# A nanobody against glutaredoxin 1, side chain by side chain

The starting design is a 123-residue nanobody (VHH): EVQLVESGGGLVQPGGSLRLSCAASGFTLSYWNMGWFRQAPGQEREFVALIQTVFEKTDYSDSARGRFTISRDNAKNTVYLQMNSLKPEDTGVYFCAASRNLGSPYSLEDYYWGQGTQVTVSS

Its target is glutaredoxin 1 (Grx1): MFTVIFGRPGCPYCVRAKELAERLKEQRDDFDFRYVDIHAEGITKADLEKTVGKPVETVPQIFVDEKHIGGCTDFEAYVKEHQLLQ

Co-folded model of the target and the binder:
Amino acid sequence: MFTVIFGRPGCPYCVRAKELAERLKEQRDDFDFRYVDIHAEGITKADLEKTVGKPVETVPQIFVDEKHIGGCTDFEAYVKEHQLLQ
Amino acid sequence: EVQLVESGGGLVQPGGSLRLSCAASGFTLSYWNMGWFRQAPGQEREFVALIQTVFEKTDYSDSARGRFTISRDNAKNTVYLQMNSLKPEDTGVYFCAASRNLGSPYSLEDYYWGQGTQVTVSS
């Protein structure tokens, strides 16, 4: 299971999502993730919208196994619904 | 500006091997989709191999799978195509391509293209 988190500096929801992914990696051998700082990598709003396939107003934007699941709260719900933490 | 420069093409006998290189400038490889496409005379460009760097995924055409390997070296900002067990039908111009459209890696209108390198497989 591979998760990608697109985020930026100064974003509390980005930190929260990243911390959840770090907990998952610590508890699961089958989980890894990548945090992408969109500012450092020159990823624009237009780039994210092409990647997501719809208008994007906020970060983070989170993909699990290449499927867009939404922002931080969507990621938290995904983790709970799939019982990925003990 | 985005530039892609292919090298490593040439003439090789059937069953031989070549390694193509694509030196990228004007961007850092790390979060771009990178691919190899080829074009025989009178044909459309066809997909050969793709790496979705952000998602750590590779994909190959049916003809390339098992024979060709796409890879990258981020320190050199270079993408490679290792081609083994080459056949006459692999003959064509091989193009390196790069796209920032991370969610639609097969939308060719979003790609930047190199000039191409000729590969000829003939006895």
């Amino acid at each position: 299971m591979f998760t990608v988190i697109f985020g930026r500096p100064g974003c509390p929801y980005c930190v929260r999502a990243k911390e959840l992914a770090e907990r998952l990696k610590e508890q699961r051998d089958d989980f890894d993730f990548r945090y992408v700082d969109i500012h450092a990598e020159g990823i624009t709003k237009a780039d994210l919208e092409k990647t997501v396939g719809k208008p994007v107003e906020t970060v983070p934007q989170i993909f699990v196994d290449e499927k867009h699941i939404g922002g931080c709260t969507d990621f938290e719900a995904y983790v709970k619904e799939h019982q990925l933490l003990q | 500006e985005v530039q892609l420069v292919e090298s490593g093409g040439g003439l090789v006998q059937p069953g031989g091997s070549l390694r193509l290189s694509c030196a990228a400038s004007g961007f850092t490889l790390s979060y771009w989709n990178m691919g190899w496409f080829r074009q025989a005379p009178g044909q459309e460009r066809e997909f050969v191999a793709l790496i979705q760097t952000v998602f750590e995924k590779t994909d190959y055409s049916d003809s390339a799978r098992g024979r060709f390997t796409i890879s990258r070296d981020n320190a050199k900002n270079t993408v490679y195509l290792q081609m083994n067990s080459l056949k006459p039908e692999d003959t064509g111009v091989y193009f390196c391509a790069a796209s920032r459209n991370l969610g639609s890696p097969y939308s060719l209108e979003d790609y930047y293209w190199g000039q191409g390198t000729q590969v000829t497989v003939s006895s």

All structures and binding effects described here are computed, not measured. Residues are numbered sequentially along each chain, not by an antibody scheme.

The binder's CDR2 lies against the target's strands. Its Thr53 and Val54 make backbone hydrogen bonds to target Arg34, while Val54 and Phe55 cover target Val4. CDR3 reaches a helical region, where Arg100 pairs with target Asp47, Asp110 pairs with target Lys50, and Leu102 rests on target Phe6 and Thr51. From CDR1, Tyr31 leans on target Val36 and Glu41.

## The hydrophobic face and its borders

The first design carries Tyr31→Phe/Val54→Glu/Asn101→Glu and is less likely to bind, by the model. It has no reliable placement on the target, so its new contacts are unknown. Putting a carboxylate where Val54 meets target Val4 is a plausible cost, but the replacements beside target Glu41 and Lys50 may contribute. The start remains the parent sequence, the best so far and the basis for the next design.

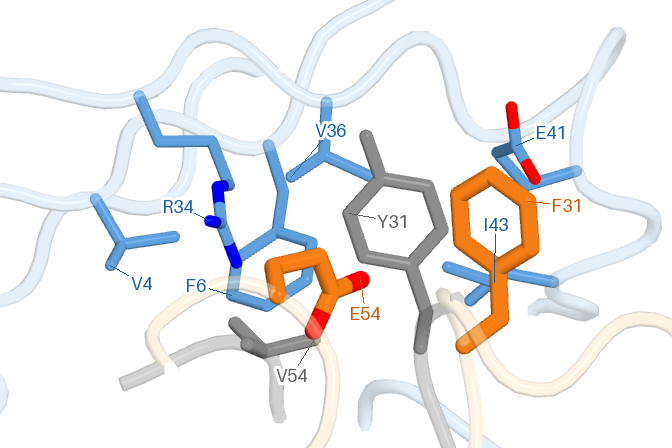
Tyr31→Phe/Val54→Glu is overlaid on the parent pose near target Val4, Arg34 and Glu41, with old side chains gray, new ones orange and target residues blue. Throughout, dashed lines are the polar contacts of just the one model drawn; the text counts only contacts that most of the models share.

Tyr31→Asn/Arg100→Leu/Leu102→Trp is expected to hurt. In the parent, Arg100 hydrogen-bonds to the backbone of target Glu41 and Gly42 besides pairing with Asp47, and a leucine side chain can do neither. Tryptophan also needs more room than Leu102, and asparagine offers target Val36 less nonpolar surface. No dependable complex emerges to distinguish these explanations.

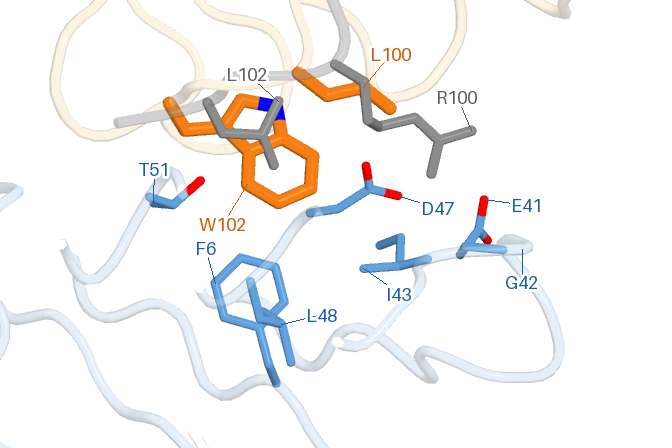
Arg100→Leu/Leu102→Trp is shown with target Phe6, Glu41, Gly42, Asp47 and Thr51.

With Lys57→His/Leu102→Asn, the model finds binding less likely. Lys57 originally touches target Glu66, and Leu102 touches target Phe6 and Thr51. The new arrangement is uncertain, but a polar amide is probably a poor substitute for leucine against an aromatic ring.

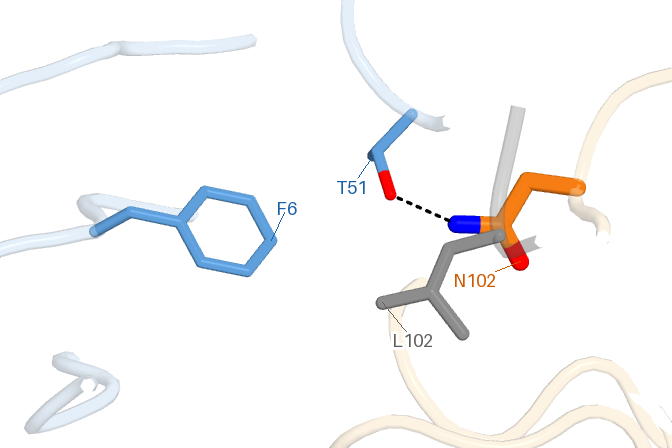
Leu102→Asn appears beside target Phe6 and Thr51.

Met34→Leu/Val54→Ile/Asn101→Ile is expected to make little difference. Ile54 keeps valine's contacts and extends to target Phe6 and Val36, while Ile101 touches target Asp47 as well as Lys50. Binder residue 34 has no stable contact in either form. The extra packing brings no clear predicted gain, and the parent sequence stays.

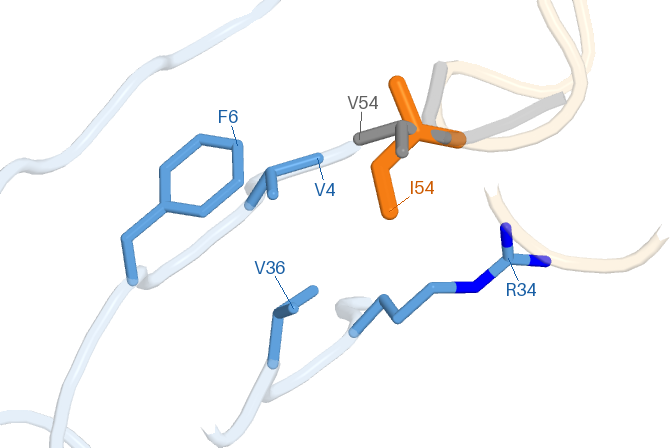
Val54→Ile is drawn among target Val4, Phe6, Arg34 and Val36.

The next design, Phe55→Tyr/Asn101→Phe, has poorer modelled prospects of binding. Phe55 normally nestles against target Val4, Phe63 and Glu66, where a hydroxyl may be hard to bury. A ring at 101 could also be awkward beside target Lys50. Without a trustworthy pose, both ideas remain inferences.

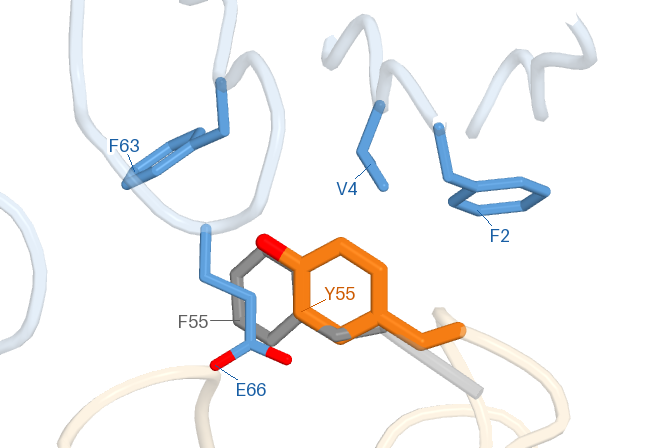
Phe55→Tyr is shown with target Phe2, Val4, Phe63 and Glu66.

Val54→Met/Glu56→Val is predicted to hurt. Methionine puts a longer, more flexible chain where valine meets target Val4. Val56 lacks the reach and charge with which glutamate touches target Phe2 and pairs with Arg34. The model cannot place this design with confidence, and neither replacement can be singled out.

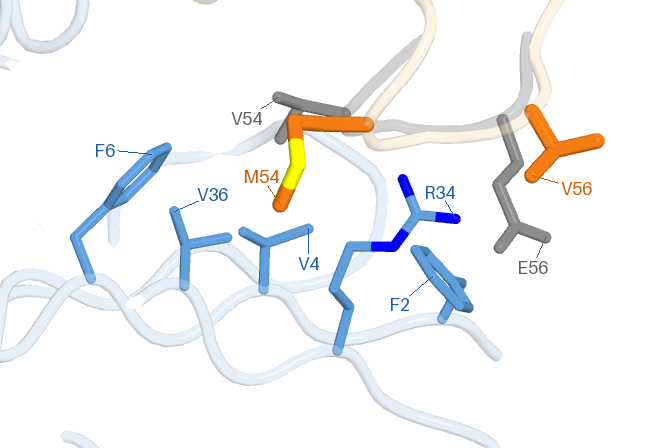
Val54→Met/Glu56→Val is overlaid on the parent pose near target Phe2, Val4 and Arg34.

Combining Tyr31→Phe/Val54→Ala/Phe55→Tyr makes binding less likely, by the model. Alanine offers less surface to target Val4, and Tyr55 adds polarity to the same patch, while residue 31 loses its hydroxyl. Poorer hydrophobic packing is a reasonable guess, though no settled pose supports it.

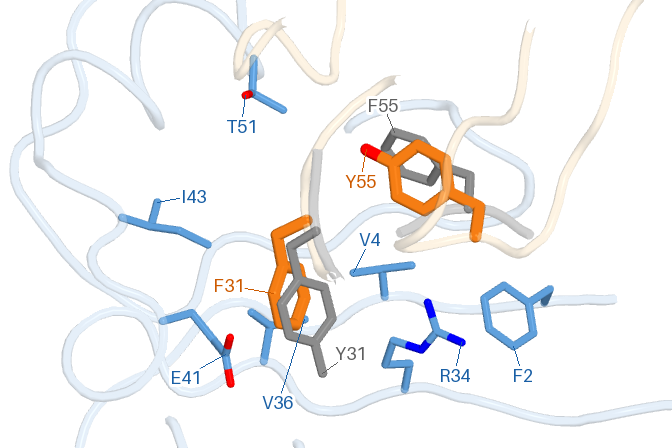
Phe55→Tyr/Tyr31→Phe is overlaid on the parent pose near target Phe2, Val4, Val36 and Glu41.

## Around target Glu66 and Glu41

Lys57→Ser/Gly103→Leu leaves predicted binding about the same. Serine hydrogen-bonds to target Glu66, which lysine had rested against. Gly103 only grazes target Lys50 and Thr51, and leucine finds no lasting contact there, while neighbouring Leu102 loses target Phe6. These changes may be small or may cancel, and neither replacement is kept.

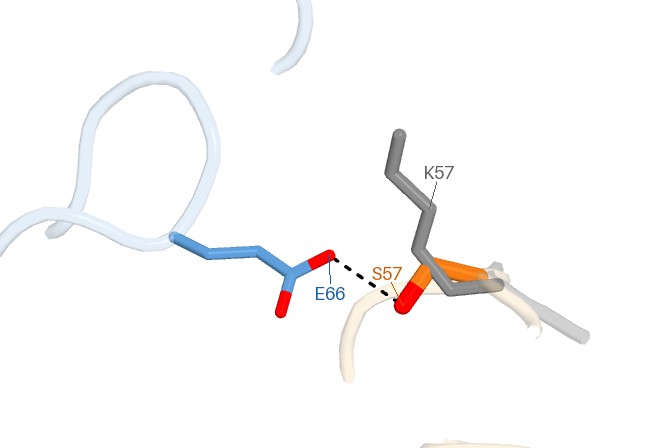
Lys57→Ser appears next to target Glu66.

The model expects Tyr31→Phe/Gly103→Leu to hurt. Because Leu103 is tolerated in the previous design, suspicion falls on Phe31, at the position facing target Val36 and Glu41. No reliable pose is available, so contacts cannot explain the loss.

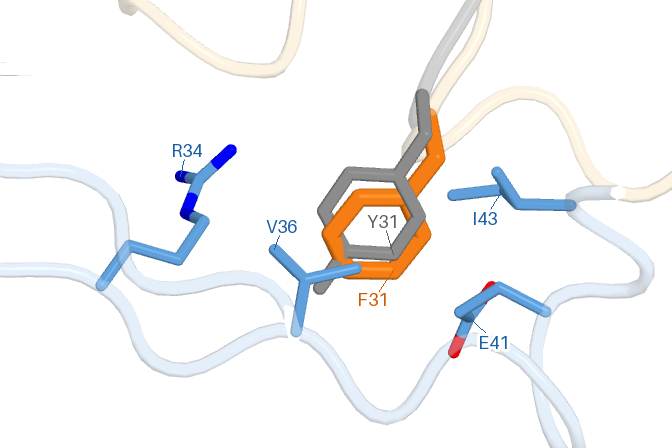
Tyr31→Phe is drawn with target Arg34, Val36, Glu41 and Ile43.

A design with Lys57→Leu/Asn101→Gln/Asp110→Tyr is computed to be less likely to bind. It removes the positive charge near target Glu66 and the carboxylate paired with target Lys50, and lengthens residue 101 beside that lysine. Poorer charge matching could be responsible, but the new geometry is unresolved.

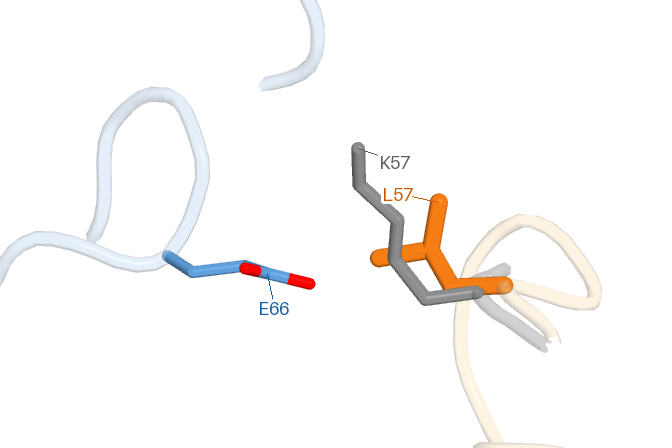
Lys57→Leu is overlaid on the parent pose beside target Glu66.

Tyr31→Leu/Gln52→Lys is expected to help greatly. Gln52 only brushes target Glu66, whereas lysine lies against it and forms a salt bridge. Leu31 retains tyrosine's contacts with target Val36 and Glu41, so these need no aromatic ring. Elsewhere, Leu102 gains packing against target Ile43 and a backbone hydrogen bond to Thr51, while binder Lys57 loses its packing on Glu66 and binder Asp110 its bridge to Lys50.

The new charge pair is an appealing explanation, but the smaller residue 31 may also let the loops settle differently. Both replacements pass into the new parent sequence.

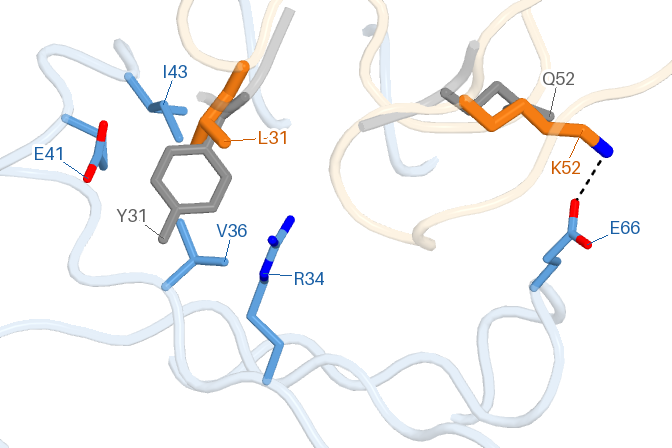
Tyr31→Leu/Gln52→Lys is shown with target Val36, Glu41, Ile43 and Glu66.

On that background, Ser30→Arg/Trp32→Lys/Glu56→Gln makes binding more likely, by the model. Serine scarcely reaches target Glu41, but the longer, positive arginine forms a salt bridge with it. Gln56 stays on target Phe2 while giving up glutamate's packing and salt bridge with Arg34, so that pairing appears dispensable. Binder residue 32 makes no steady contact before or after. The gain belongs to the set, and all three replacements join the parent sequence.

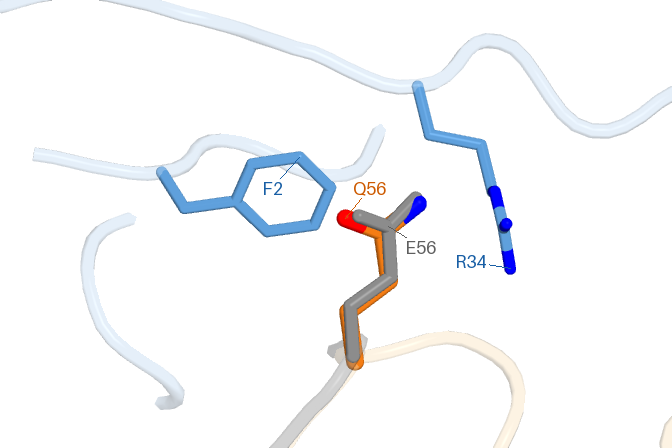
Glu56→Gln appears with target Phe2 and Arg34.

## The strand contacts and the helix at target Lys50

Gln56→Arg/Leu102→Pro is expected to hurt badly. Arg56 keeps target Phe2 and pairs with target Asp32, but brings its charge close to target Arg34. Pro102 retains only Ile43 of leucine's target partners, losing Phe6 and Thr51 along with the backbone hydrogen bond. Proline's short ring and constrained backbone may distort CDR3, since binder Arg100 also stops packing against Asp47 and Asn101 lets go of Lys50.

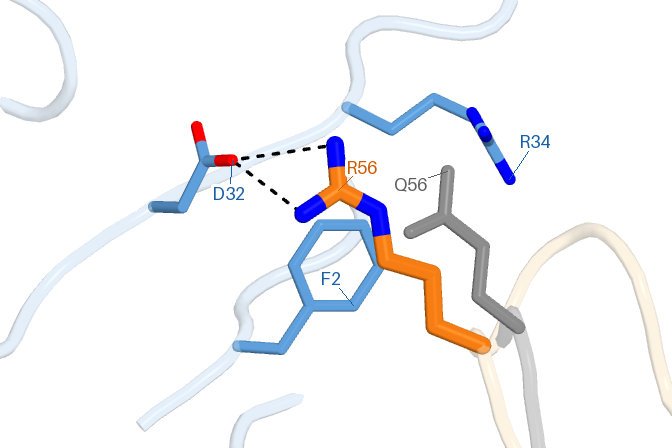
Gln56→Arg is drawn with target Phe2, Asp32 and Arg34.

With Val54→Ile/Leu102→Pro, modelled binding is far less likely. Ile54 makes the same contacts that valine now does, with target Val4, Phe6 and Arg34. Pro102, however, merely skims target Thr51. Arg100's packing on target Asp47 and Asn101's hydrogen bond to the target Lys50 backbone disappear, and a new backbone bond from Gly103 to Thr51 does not compensate. Proline is the likelier cause.

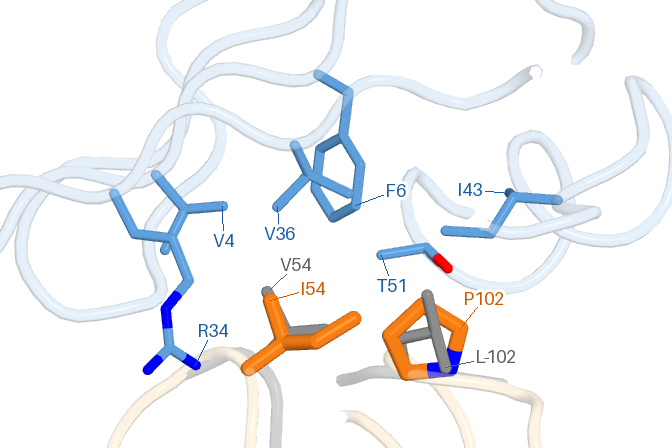
Val54→Ile/Leu102→Pro is shown with target Val4, Phe6, Arg34, Ile43 and Thr51.

Gln56→Arg/Asn101→Ile is predicted to hurt substantially. Arg56 again pairs with target Asp32 while approaching the like charge of Arg34. Ile101 still touches target Lys50 but lacks asparagine's amide, and the hydrogen bond to that residue's backbone is lost, as is Arg100's packing on target Asp47. Added contacts from binder Leu31 and Phe55 do not offset these changes.

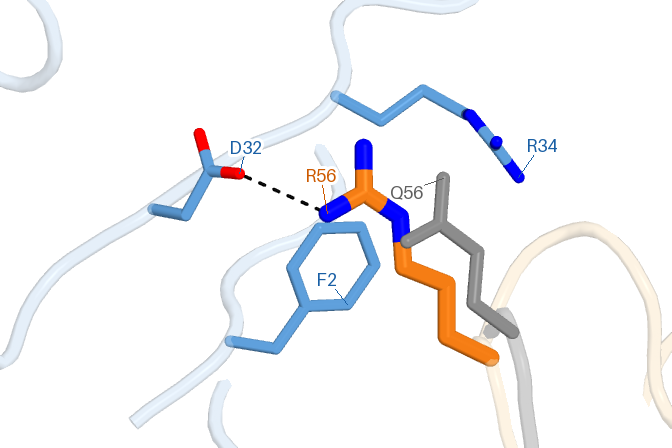
Gln56→Arg appears beside target Phe2, Asp32 and Arg34.

The Asn101→Ile/Gly103→Leu design is much less likely to bind, by the model. Both new side chains press against target Asp47 and Lys50, and Leu103 also covers Thr51, which glycine hardly reaches. Yet Asn101's hydrogen bond and Arg100's packing on Asp47 are gone. Hydrocarbon laid over charged residues probably makes a poor exchange for those interactions. Ile101 may be tolerated in the starting background because Asn101 has no such bond to lose there.

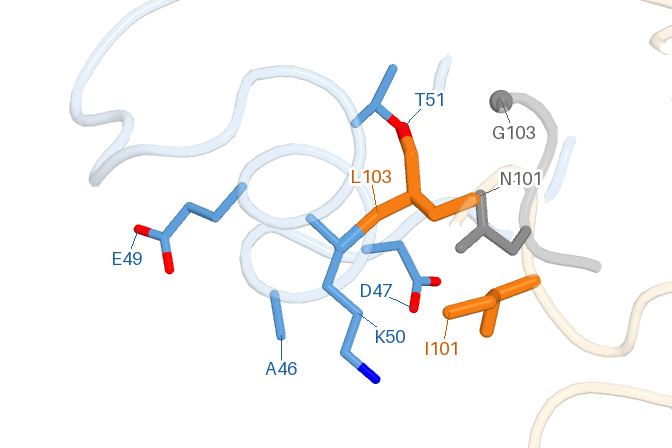
Asn101→Ile/Gly103→Leu is shown near target Asp47, Lys50 and Thr51, with the parent overlaid on the new pose.

Val54→Ile/Gln56→Arg is expected to hurt. Ile54 reproduces valine's contacts, while Arg56 once more gains target Asp32 at the price of nearing Arg34. Binder Phe55 and Leu102 pick up packing, but Asn101 leaves target Lys50 and Arg100 no longer packs against target Asp47. Every Arg56 design fares worse than its parent, which suggests charge repulsion, although that replacement is never tested alone.

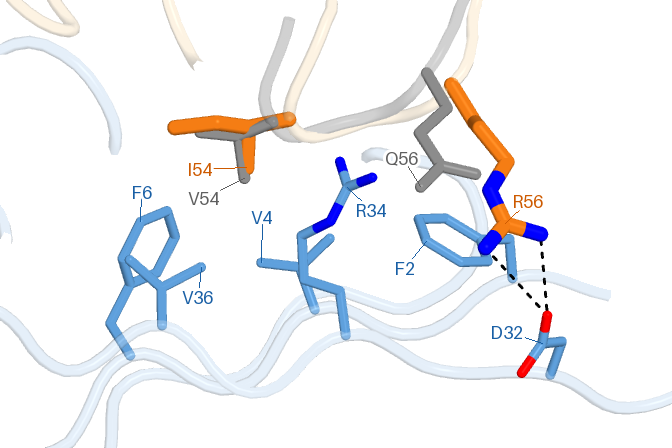
Val54→Ile/Gln56→Arg is drawn with target Phe2, Val4, Phe6, Asp32 and Arg34.

## The whole interface

The best design carries Ser30→Arg/Tyr31→Leu/Trp32→Lys/Gln52→Lys/Glu56→Gln and is far more likely to bind than the start, by the model, with a confidently predicted interface. Its sequence is: EVQLVESGGGLVQPGGSLRLSCAASGFTLRLKNMGWFRQAPGQEREFVALIKTVFQKTDYSDSARGRFTISRDNAKNTVYLQMNSLKPEDTGVYFCAASRNLGSPYSLEDYYWGQGTQVTVSS

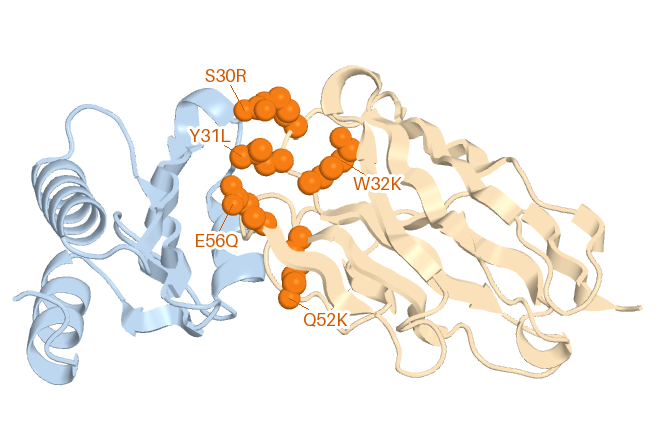
The final complex shows the target in pale blue and the binder in pale orange, with side chains that differ from the start as orange spheres.

The predictions favor a compact hydrophobic centre, with binder Val54, Phe55 and Leu102 covering target Val4, Phe6, Ile43 and Phe63, anchored by backbone bonds from Thr53 and Val54 to target Arg34. Around it they favor positive side chains facing the target's acids: Arg30 at Glu41, Lys52 and Lys57 at Glu66, and Arg100 at Asp47. Leucine suits binder position 31, neutral glutamine suffices at 56, and Asn101 supplies a hydrogen bond to the target Lys50 backbone.

With the caution that replacements always come in groups, the predictions argue against arginine at 56, phenylalanine at 31, added polarity at 54 or 55, and proline, asparagine or tryptophan at 102. They also favor keeping CDR3's hydrogen bonds over adding hydrophobic bulk against the target's charged helix.